# Side-chain substitutions in a minibinder designed against MraZ

The target was the transcriptional regulator MraZ from a Saprospiraceae bacterium: MQLLYGEYECSVDDKGRLKLPSALLRNVGGNPPYKFFVNRGFEKCLMLYPEKVWEKIVDKVNGLNSFVTEERNFIRYFFRGLRDVATDSAERILLPKPLLEFAGIQKEVVLFGYMDRVEIWDKAAYYEWADEVPAHFAAMSDRLLGNKTISGNSAEM

The starting design was a 67-residue minibinder: QAFFFSPEDMAEFIERIAREIGDPELEQEFERLIEAVLSNPGLSDMDKEILLRYLIRMAMYYRRKSQ

A model of the two together, with the target as the first chain:
């Protein structure tokens, strides 16, 4: 399986079905029906895991077998609302309504692929964050590299 | 952790994307930020992953704008 990266604009139909881009499915590999797991993302988005990626995650989650309350609560959150989905003959997956409501997805979405998984975002919410990237990048650079005084001073001194 | 990638894997991914931006100053700044994150003793592995995930998104934004 190749790395999944890219931004794909898609839409969800009235029944909650999302047609996956053929370019994305080629990178997932294998043969139809393509199988995925979908759950809540760590932000207001959904996370879509190819089946083989999910299997590795489950193995790691089972290794957490922790007496620590925080790990137990994380496991409950991670599995809450999880659904297995597979593509139909039109390369669509059905997104459960509770997940669509969690992510605030109305109709238009952006599929944001990174590494071996895909985030599904409401399109407006995705681009609200994206429009602020230059400011976020400058702030992170200032915080981590100490470059916060490009002007060298506050001229209002 | 099972849901996250190693910081080193994420750094390589960011560097790959940053080279595609076509802006040497941005590419260099991404490299400096990655090193600052990876070498910072005050960041937990979780903190590193959060910051590197942001860097992935930012690099993809700049790549999209450059293409």
């Amino acid at each position: 399986m190749q790395l999944l990266y890219g931004e794909y604009e898609c839409s969800v139909d009235d029944k909650g079905r999302l047609k996956l881009p053929s370019a994305l499915l080629r990178n997932v590999g294998g043969n139809p029906p393509y199988k995925f797991f979908v759950n809540r993302g760590f932000e207001k988005c959904l996370m879509l895991y190819p089946e083989k990626v999910w299997e590795k995650i489950v193995d790691k989650v089972n290794g957490l077998n922790s007496f620590v309350t925080e790990e137990r609560n994380f496991i409950r959150y991670f599995f809450r609302g999880l659904r297995d989905v597979a593509t139909d003959s039109a390369e669509r997956i059905l997104l459960p309504k509770p997940l669509l409501e969690f992510a605030g997805i109305q109709k238009e979405v952006v599929l944001f692929g990174y590494m071996d998984r895909v985030e599904i975002w409401d399109k407006a919410a995705y681009y609200e964050w994206a429009d602020e990237v230059p400011a976020h990048f400058a702030a992170m650079s200032d915080r981590l590299l100490g470059n916060k005084t490009i002007s060298g001073n506050s001229a209002e001194m | 952790q099972a849901f996250f990638f190693s910081p080193e894997d994420m750094a390589e991914f960011i560097e790959r994307i940053a080279r595609e931006i076509g802006d040497p100053e941005l590419e260099q700044e991404f490299e400096r930020l990655i090193e600052a994150v990876l070498s910072n003793p005050g960041l937990s592995d979780m903190d590193k992953e959060i910051l590197l995930r942001y860097l992935i998104r930012m690099a993809m934004y700049y790549r999209r704008k450059s293409q």

The binder's third helix lay across target strand residues F112, Y114 and E119 and reached the helical stretch from W129 to M140. Its second helix met target F137, S141, L144 and L145, while its first helix and N-terminal loop lay near target L3, Y5 and M115.

All structures and outcomes described here were computed, and no binding was measured. Each candidate carried one substitution and was compared with the working design, the best sequence up to that point.

## 1. L26Y

With L26Y, the binder likely ranked alongside the working design, still the starting sequence. Leucine and tyrosine both packed against target F137 from the second helix, although binder M60 lost contact with target Y5. The aromatic ring found no new partner, and leucine was retained.

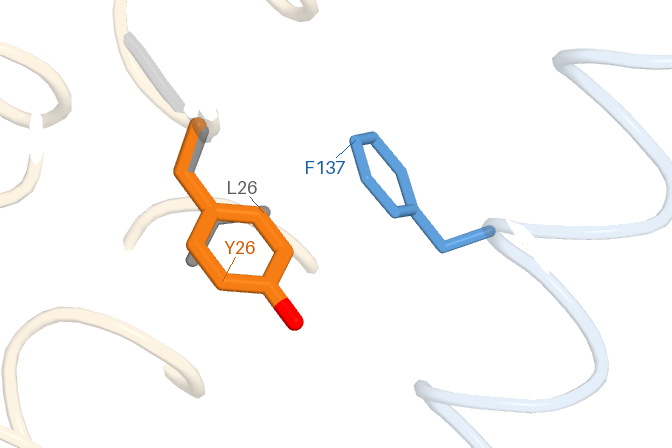
L26Y beside target F137, with the old side chain in gray, the new one in orange and the target in blue. These views use one predicted model apiece and draw its polar contacts as dashes; the text counts only contacts that most of the models share.

## 2. F5V

Variant F5V matched the working design in predicted affinity and was set aside. In the N-terminal loop, phenylalanine had touched target Y114, M115, D116 and R117, whereas valine reached only M115. The binder shifted, its R53 exchanging salt bridges with target E43 and E119 for one with D116, and its E49 pairing with target R117. These new pairings may have offset the smaller side chain.

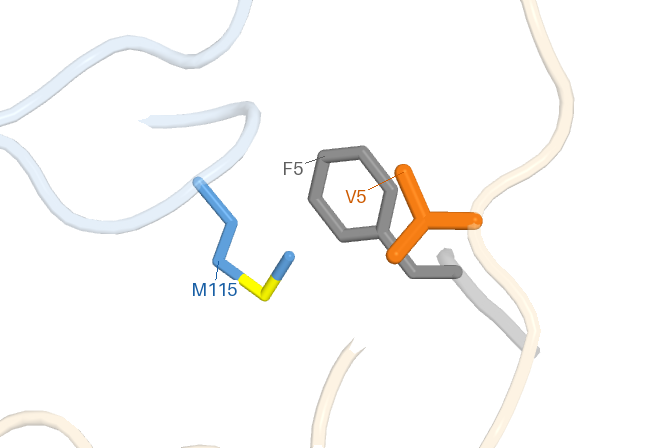
F5V near target M115, with the old binder superimposed on the new pose.

## 3. F5T

F5T left predicted binding essentially unchanged and was not kept. Threonine replaced the ring's packing with a hydrogen bond to target R117. Binder E49 again paired with R117, while binder R53 lost its salt bridges and came close to that same positive residue. Position 5 evidently tolerated a small polar side chain.

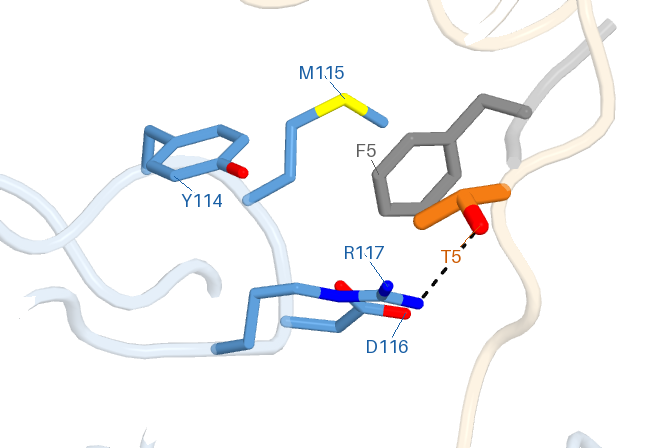
F5T with target Y114, M115, D116 and R117.

## 4. F3I

With F3I, the binder was predicted to rank level with the working design. The loop phenylalanine had rested on target F74, whereas isoleucine only grazed F74 and K60. Elsewhere, binder R64 gained contact with target Y127. The aromatic pairing appeared dispensable, but phenylalanine stayed.

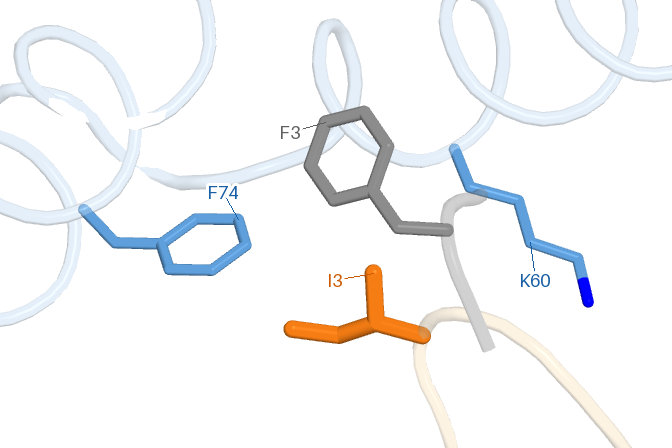
F3I near target K60 and F74, with the old binder superimposed on the new pose.

## 5. F13I

Variant F13I had about the same computed affinity as the working design and was not adopted. From the first helix, phenylalanine had covered target L3, Y5, Y114 and M115. Isoleucine kept L3 and M115 but lost the tyrosines, and binder R53 lost its salt bridges. The ring seemed to contribute less than its broad contact suggested.

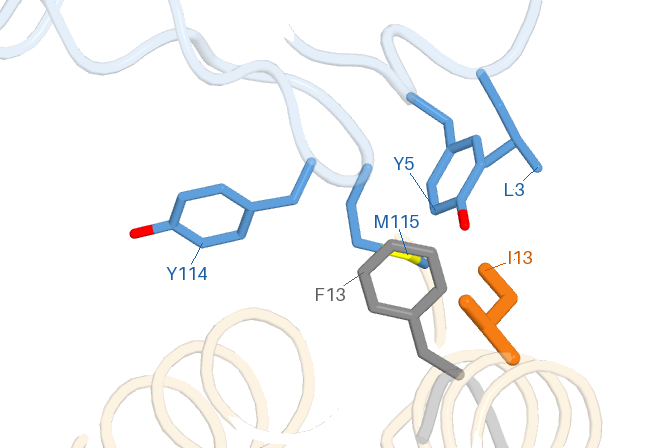
F13I with target L3, Y5, Y114 and M115.

## 6. R57K

R57K improved predicted binding and became part of the working design. In the third helix, arginine had formed salt bridges with target E43 and E119 while packing against F112 and W129. Lysine gave up E43, kept the other partners and added packing against target Y114 and E119.

The binder also shifted: its R53 paired with target D116, close to R117, and its F4 and F5 changed partners. Lysine's slimmer tip may have fitted better among the aromatic rings while still supplying a positive charge, although this could not be separated from the effect of the shift.

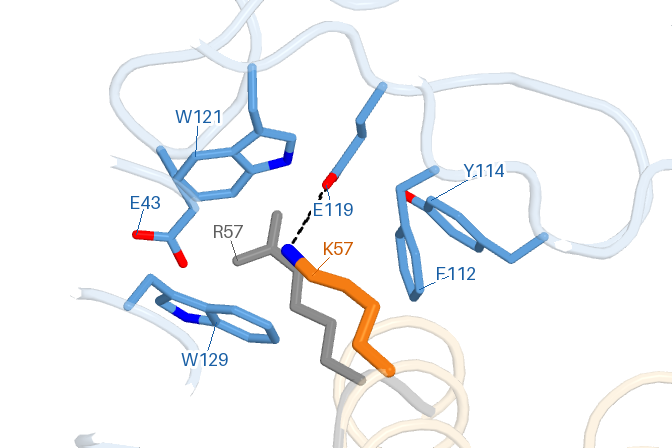
R57K with target E43, F112, Y114, E119, W121 and W129.

## 7. F13L

With F13L, the binder likely ranked about equal to the new working design. Phenylalanine now touched target L3, Y5 and M115, and leucine retained only M115. Binder I56 also lost contact with target Y114. As with isoleucine, reduced nonpolar contact at position 13 had little apparent cost, and the substitution was not kept.

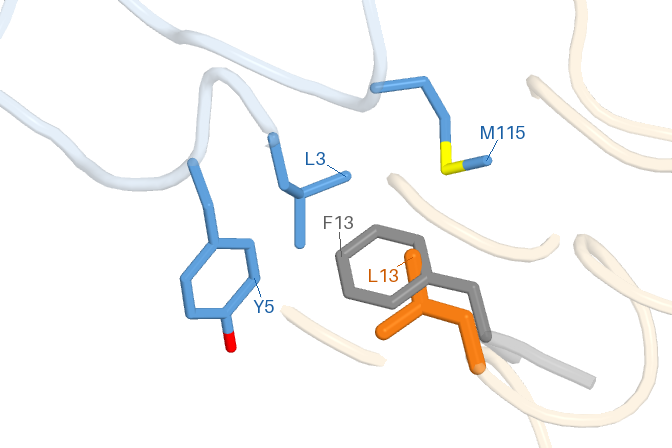
F13L with target L3, Y5 and M115.

## 8. E29Y

Variant E29Y had lower predicted affinity than the working design and was rejected. In the second helix, glutamate had packed against target F137 and hydrogen-bonded to S141. Tyrosine kept F137 and reached target I150, but the hydrogen bond disappeared. The binder moved, and its R53 lost the salt bridge to target D116. The added packing probably failed to compensate for these polar contacts.

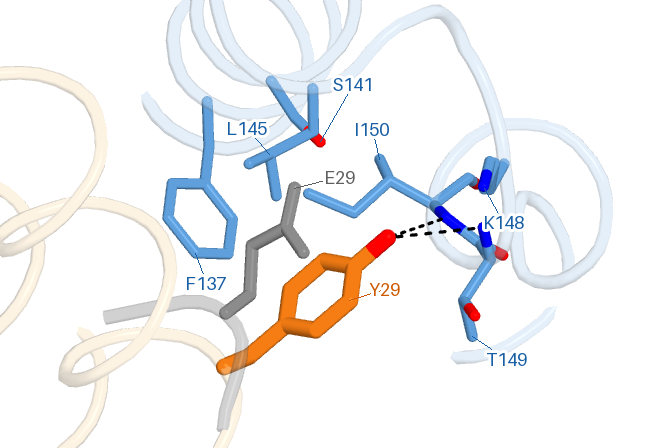
E29Y with target F137, S141, L145, K148, T149 and I150.

## 9. F4L

F4L made no appreciable difference to modelled binding, so phenylalanine remained. The ring had lain against target K56, whereas leucine touched target M1. Such an easy exchange of partners suggested that this loop position had no specific pocket to fill.

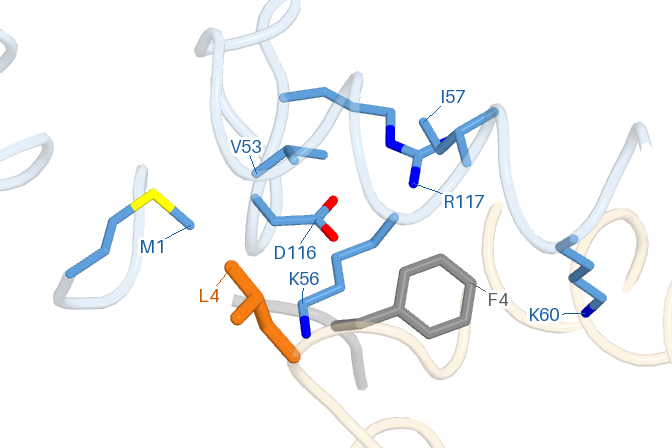
F4L with target M1, V53, K56, I57, K60, D116 and R117.

## 10. L33M

With L33M, the binder was expected to rank alongside the working design, and leucine was kept. Both residues reached from the second helix to target F137, M140, S141, L144 and L145. A flexible nonpolar side chain of similar size apparently served this largely hydrophobic patch equally well.

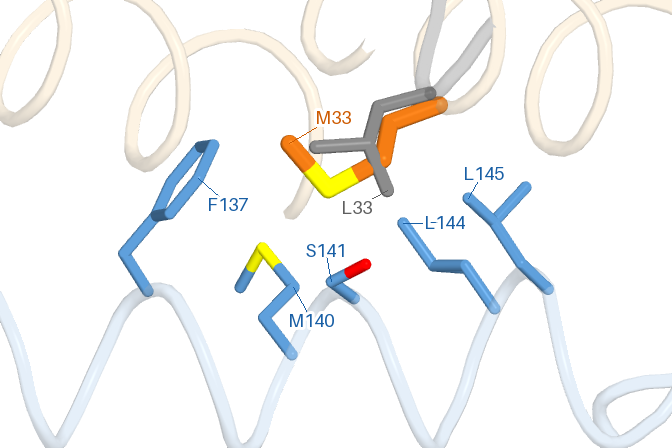
L33M with target F137, M140, S141, L144 and L145.

## 11. M58Y

Variant M58Y showed a large increase in predicted affinity and was carried forward with R57K. Methionine and tyrosine contacted the same target residues from the third helix: V133, H136, F137 and M140. Nearby, binder Y54 moved its hydrogen bond from target H136 to E43, and binder K57 lost its packing against target E119.

The identity of the partners did not explain the size of the gain. A broad, rigid ring may have filled the space beside target H136 and F137 more completely than methionine, and the rearrangement of binder Y54 may also have contributed.

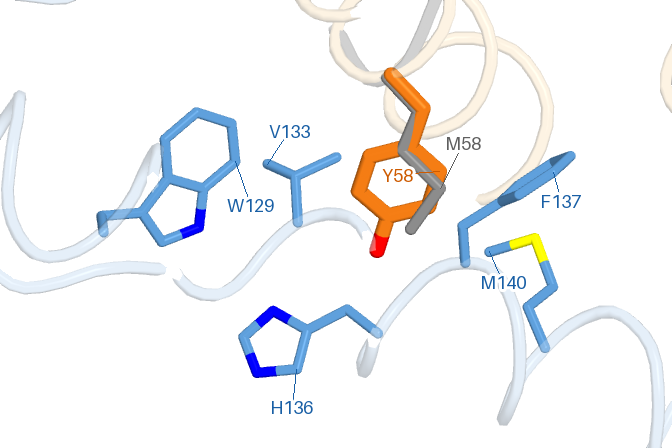
M58Y with target W129, V133, H136, F137 and M140.

## 12. L43F

L43F did not move predicted binding and was set aside. Leucine, in the loop before the third helix, had made no persistent contact with the target. Phenylalanine reached target L144, while contacts in the binder's N-terminal loop were reshuffled. Extra packing at this edge of the interface seemed to add little.

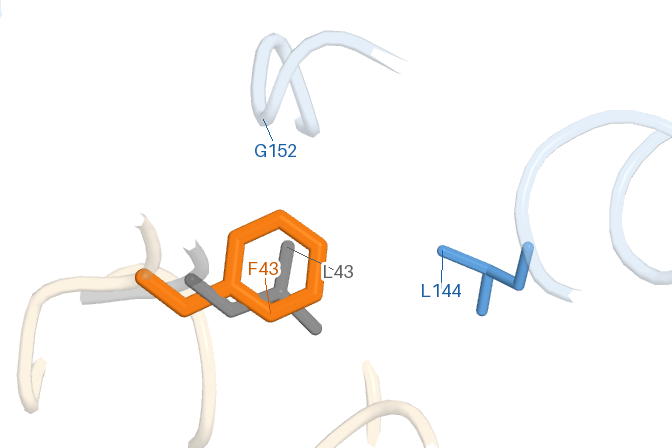
L43F with target L144 and G152.

## 13. L33R

With L33R, the binder likely ranked far below the working design, and the candidate was discarded. Arginine still touched target F137 and S141 but lost leucine's contacts with M140, L144 and L145. Binder E29 also lost its hydrogen bond to target S141, and new packing by binder V37, L55 and K57 did not make up the deficit. Since methionine had been tolerated, the probable cause was a charged group placed against a hydrophobic patch.

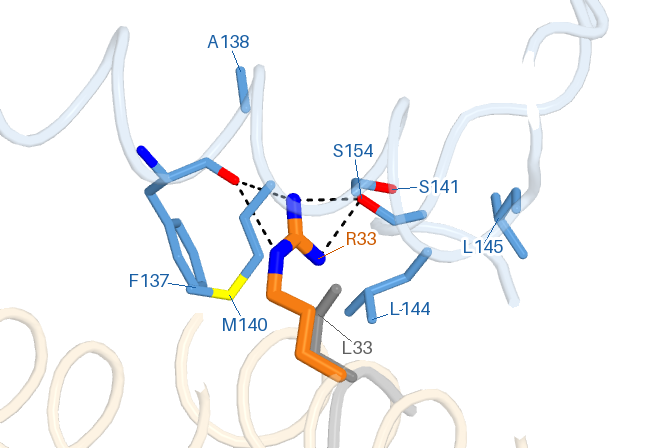
L33R with target F137, A138, M140, S141, L144, L145 and S154.

## 14. F5Y

Variant F5Y was level with the working design in computed affinity and was not retained. Phenylalanine had packed against target L3, M115 and D116, and tyrosine kept the last two. Together with the valine and threonine results, this suggested that binder position 5 was indifferent to considerable changes in size and polarity.

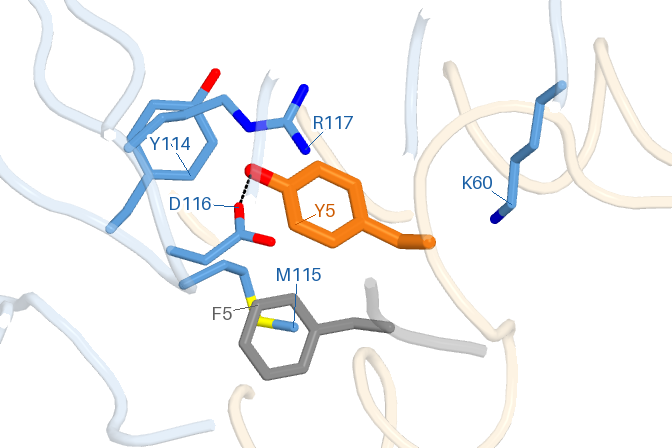
F5Y with target K60, Y114, M115, D116 and R117, with the old binder superimposed on the new pose.

## 15. A2R

A2R had no evident effect on predicted binding, and alanine stayed. Near the binder's N-terminus, alanine had no lasting contact with the target, and arginine merely brushed target K56. The added charge probably remained mostly in solvent.

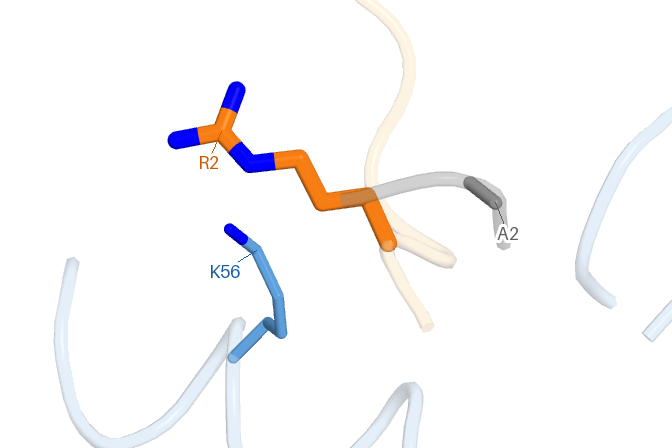
A2R near target K56.

## 16. A36K

With A36K, the binder was predicted to rank with the working design, which remained unchanged. Alanine in the second helix had scarcely reached target L144 and L145, whereas lysine packed against both. In contrast to position 33, this site accepted a charge, perhaps because the side chain could rest on the leucines with its amino group exposed.

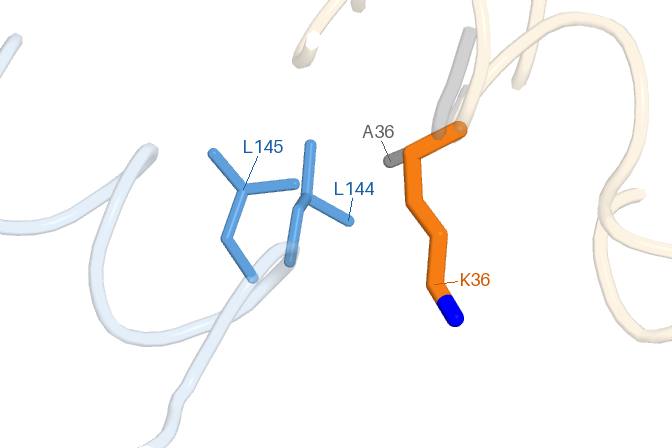
A36K with target L144 and L145.

## 17. F30Y

Variant F30Y showed a large fall in predicted affinity and was rejected. Phenylalanine in the second helix had packed against target F137, but tyrosine held no consistent contact with the target. Binder F3 and M60 also lost contacts, while binder V37 gained one with target L144. The added hydroxyl may have lacked room or a hydrogen-bonding partner, displacing the ring from F137.

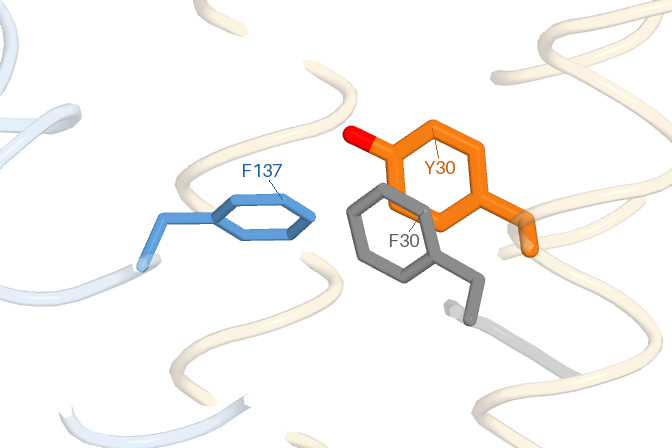
F30Y near target F137.

## 18. F13E

F13E strengthened predicted binding and was adopted. Glutamate gave up phenylalanine's contact with target L3, kept the packing against Y5 and M115, and added a hydrogen bond to Y5. Binder I17 gained contact with that tyrosine as binder R63 lost both its packing and its hydrogen bond there. Binder L55 also came against target F137.

Because isoleucine and leucine had been neutral in earlier working designs, removal of the ring alone was an unlikely explanation. The gain more plausibly came from the new hydrogen bond and the reorganization around target Y5.

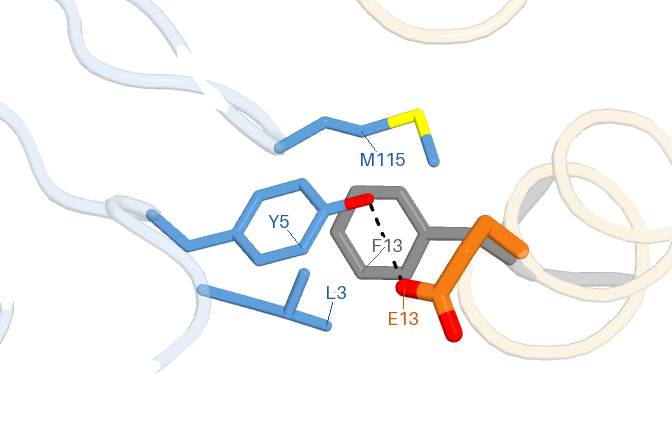
F13E with target L3, Y5 and M115.

## The final design and the requirements of the site

The best design combined F13E+R57K+M58Y. It was predicted to bind far better than the starting design, and its interface was modelled with confidence.

Its sequence was: QAFFFSPEDMAEEIERIAREIGDPELEQEFERLIEAVLSNPGLSDMDKEILLRYLIKYAMYYRRKSQ

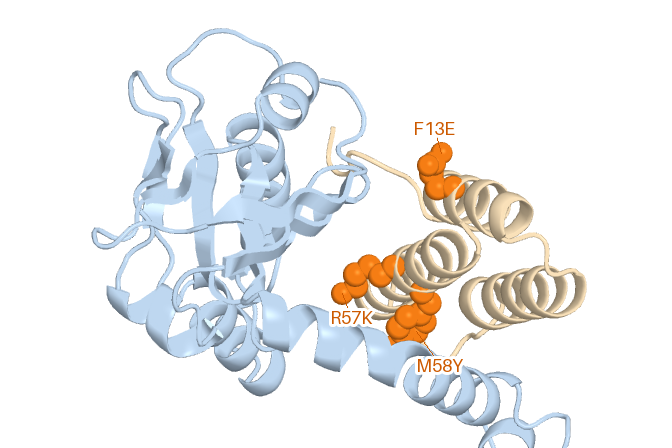
The final complex, with the target in pale blue, the binder in pale orange and the side chains that differ from the start as orange spheres.

The predictions favored a closely fitted hydrophobic and aromatic core around target F137 and M140. At binder position 58 they strongly preferred tyrosine to methionine, at position 30 phenylalanine to tyrosine, and at position 33 a nonpolar residue, either leucine or methionine. Binder L55, Y61 and Y62 extended this surface but were not varied.

Around the core, the predictions favored polar side chains that both packed against the target and had a specific partner. Binder K57 lay among aromatic rings and paired with target E119, binder E29 hydrogen-bonded to target S141, and binder E13 hydrogen-bonded to target Y5. Binder positions 2 to 5, 26, 36 and 43 tolerated the substitutions tried, and extra contact there brought no predicted benefit.

The changes to avoid, according to the predictions, were a charged arginine at binder position 33, a hydroxyl on the ring at position 30, and a bulky aromatic in place of the hydrogen-bonding glutamate at position 29.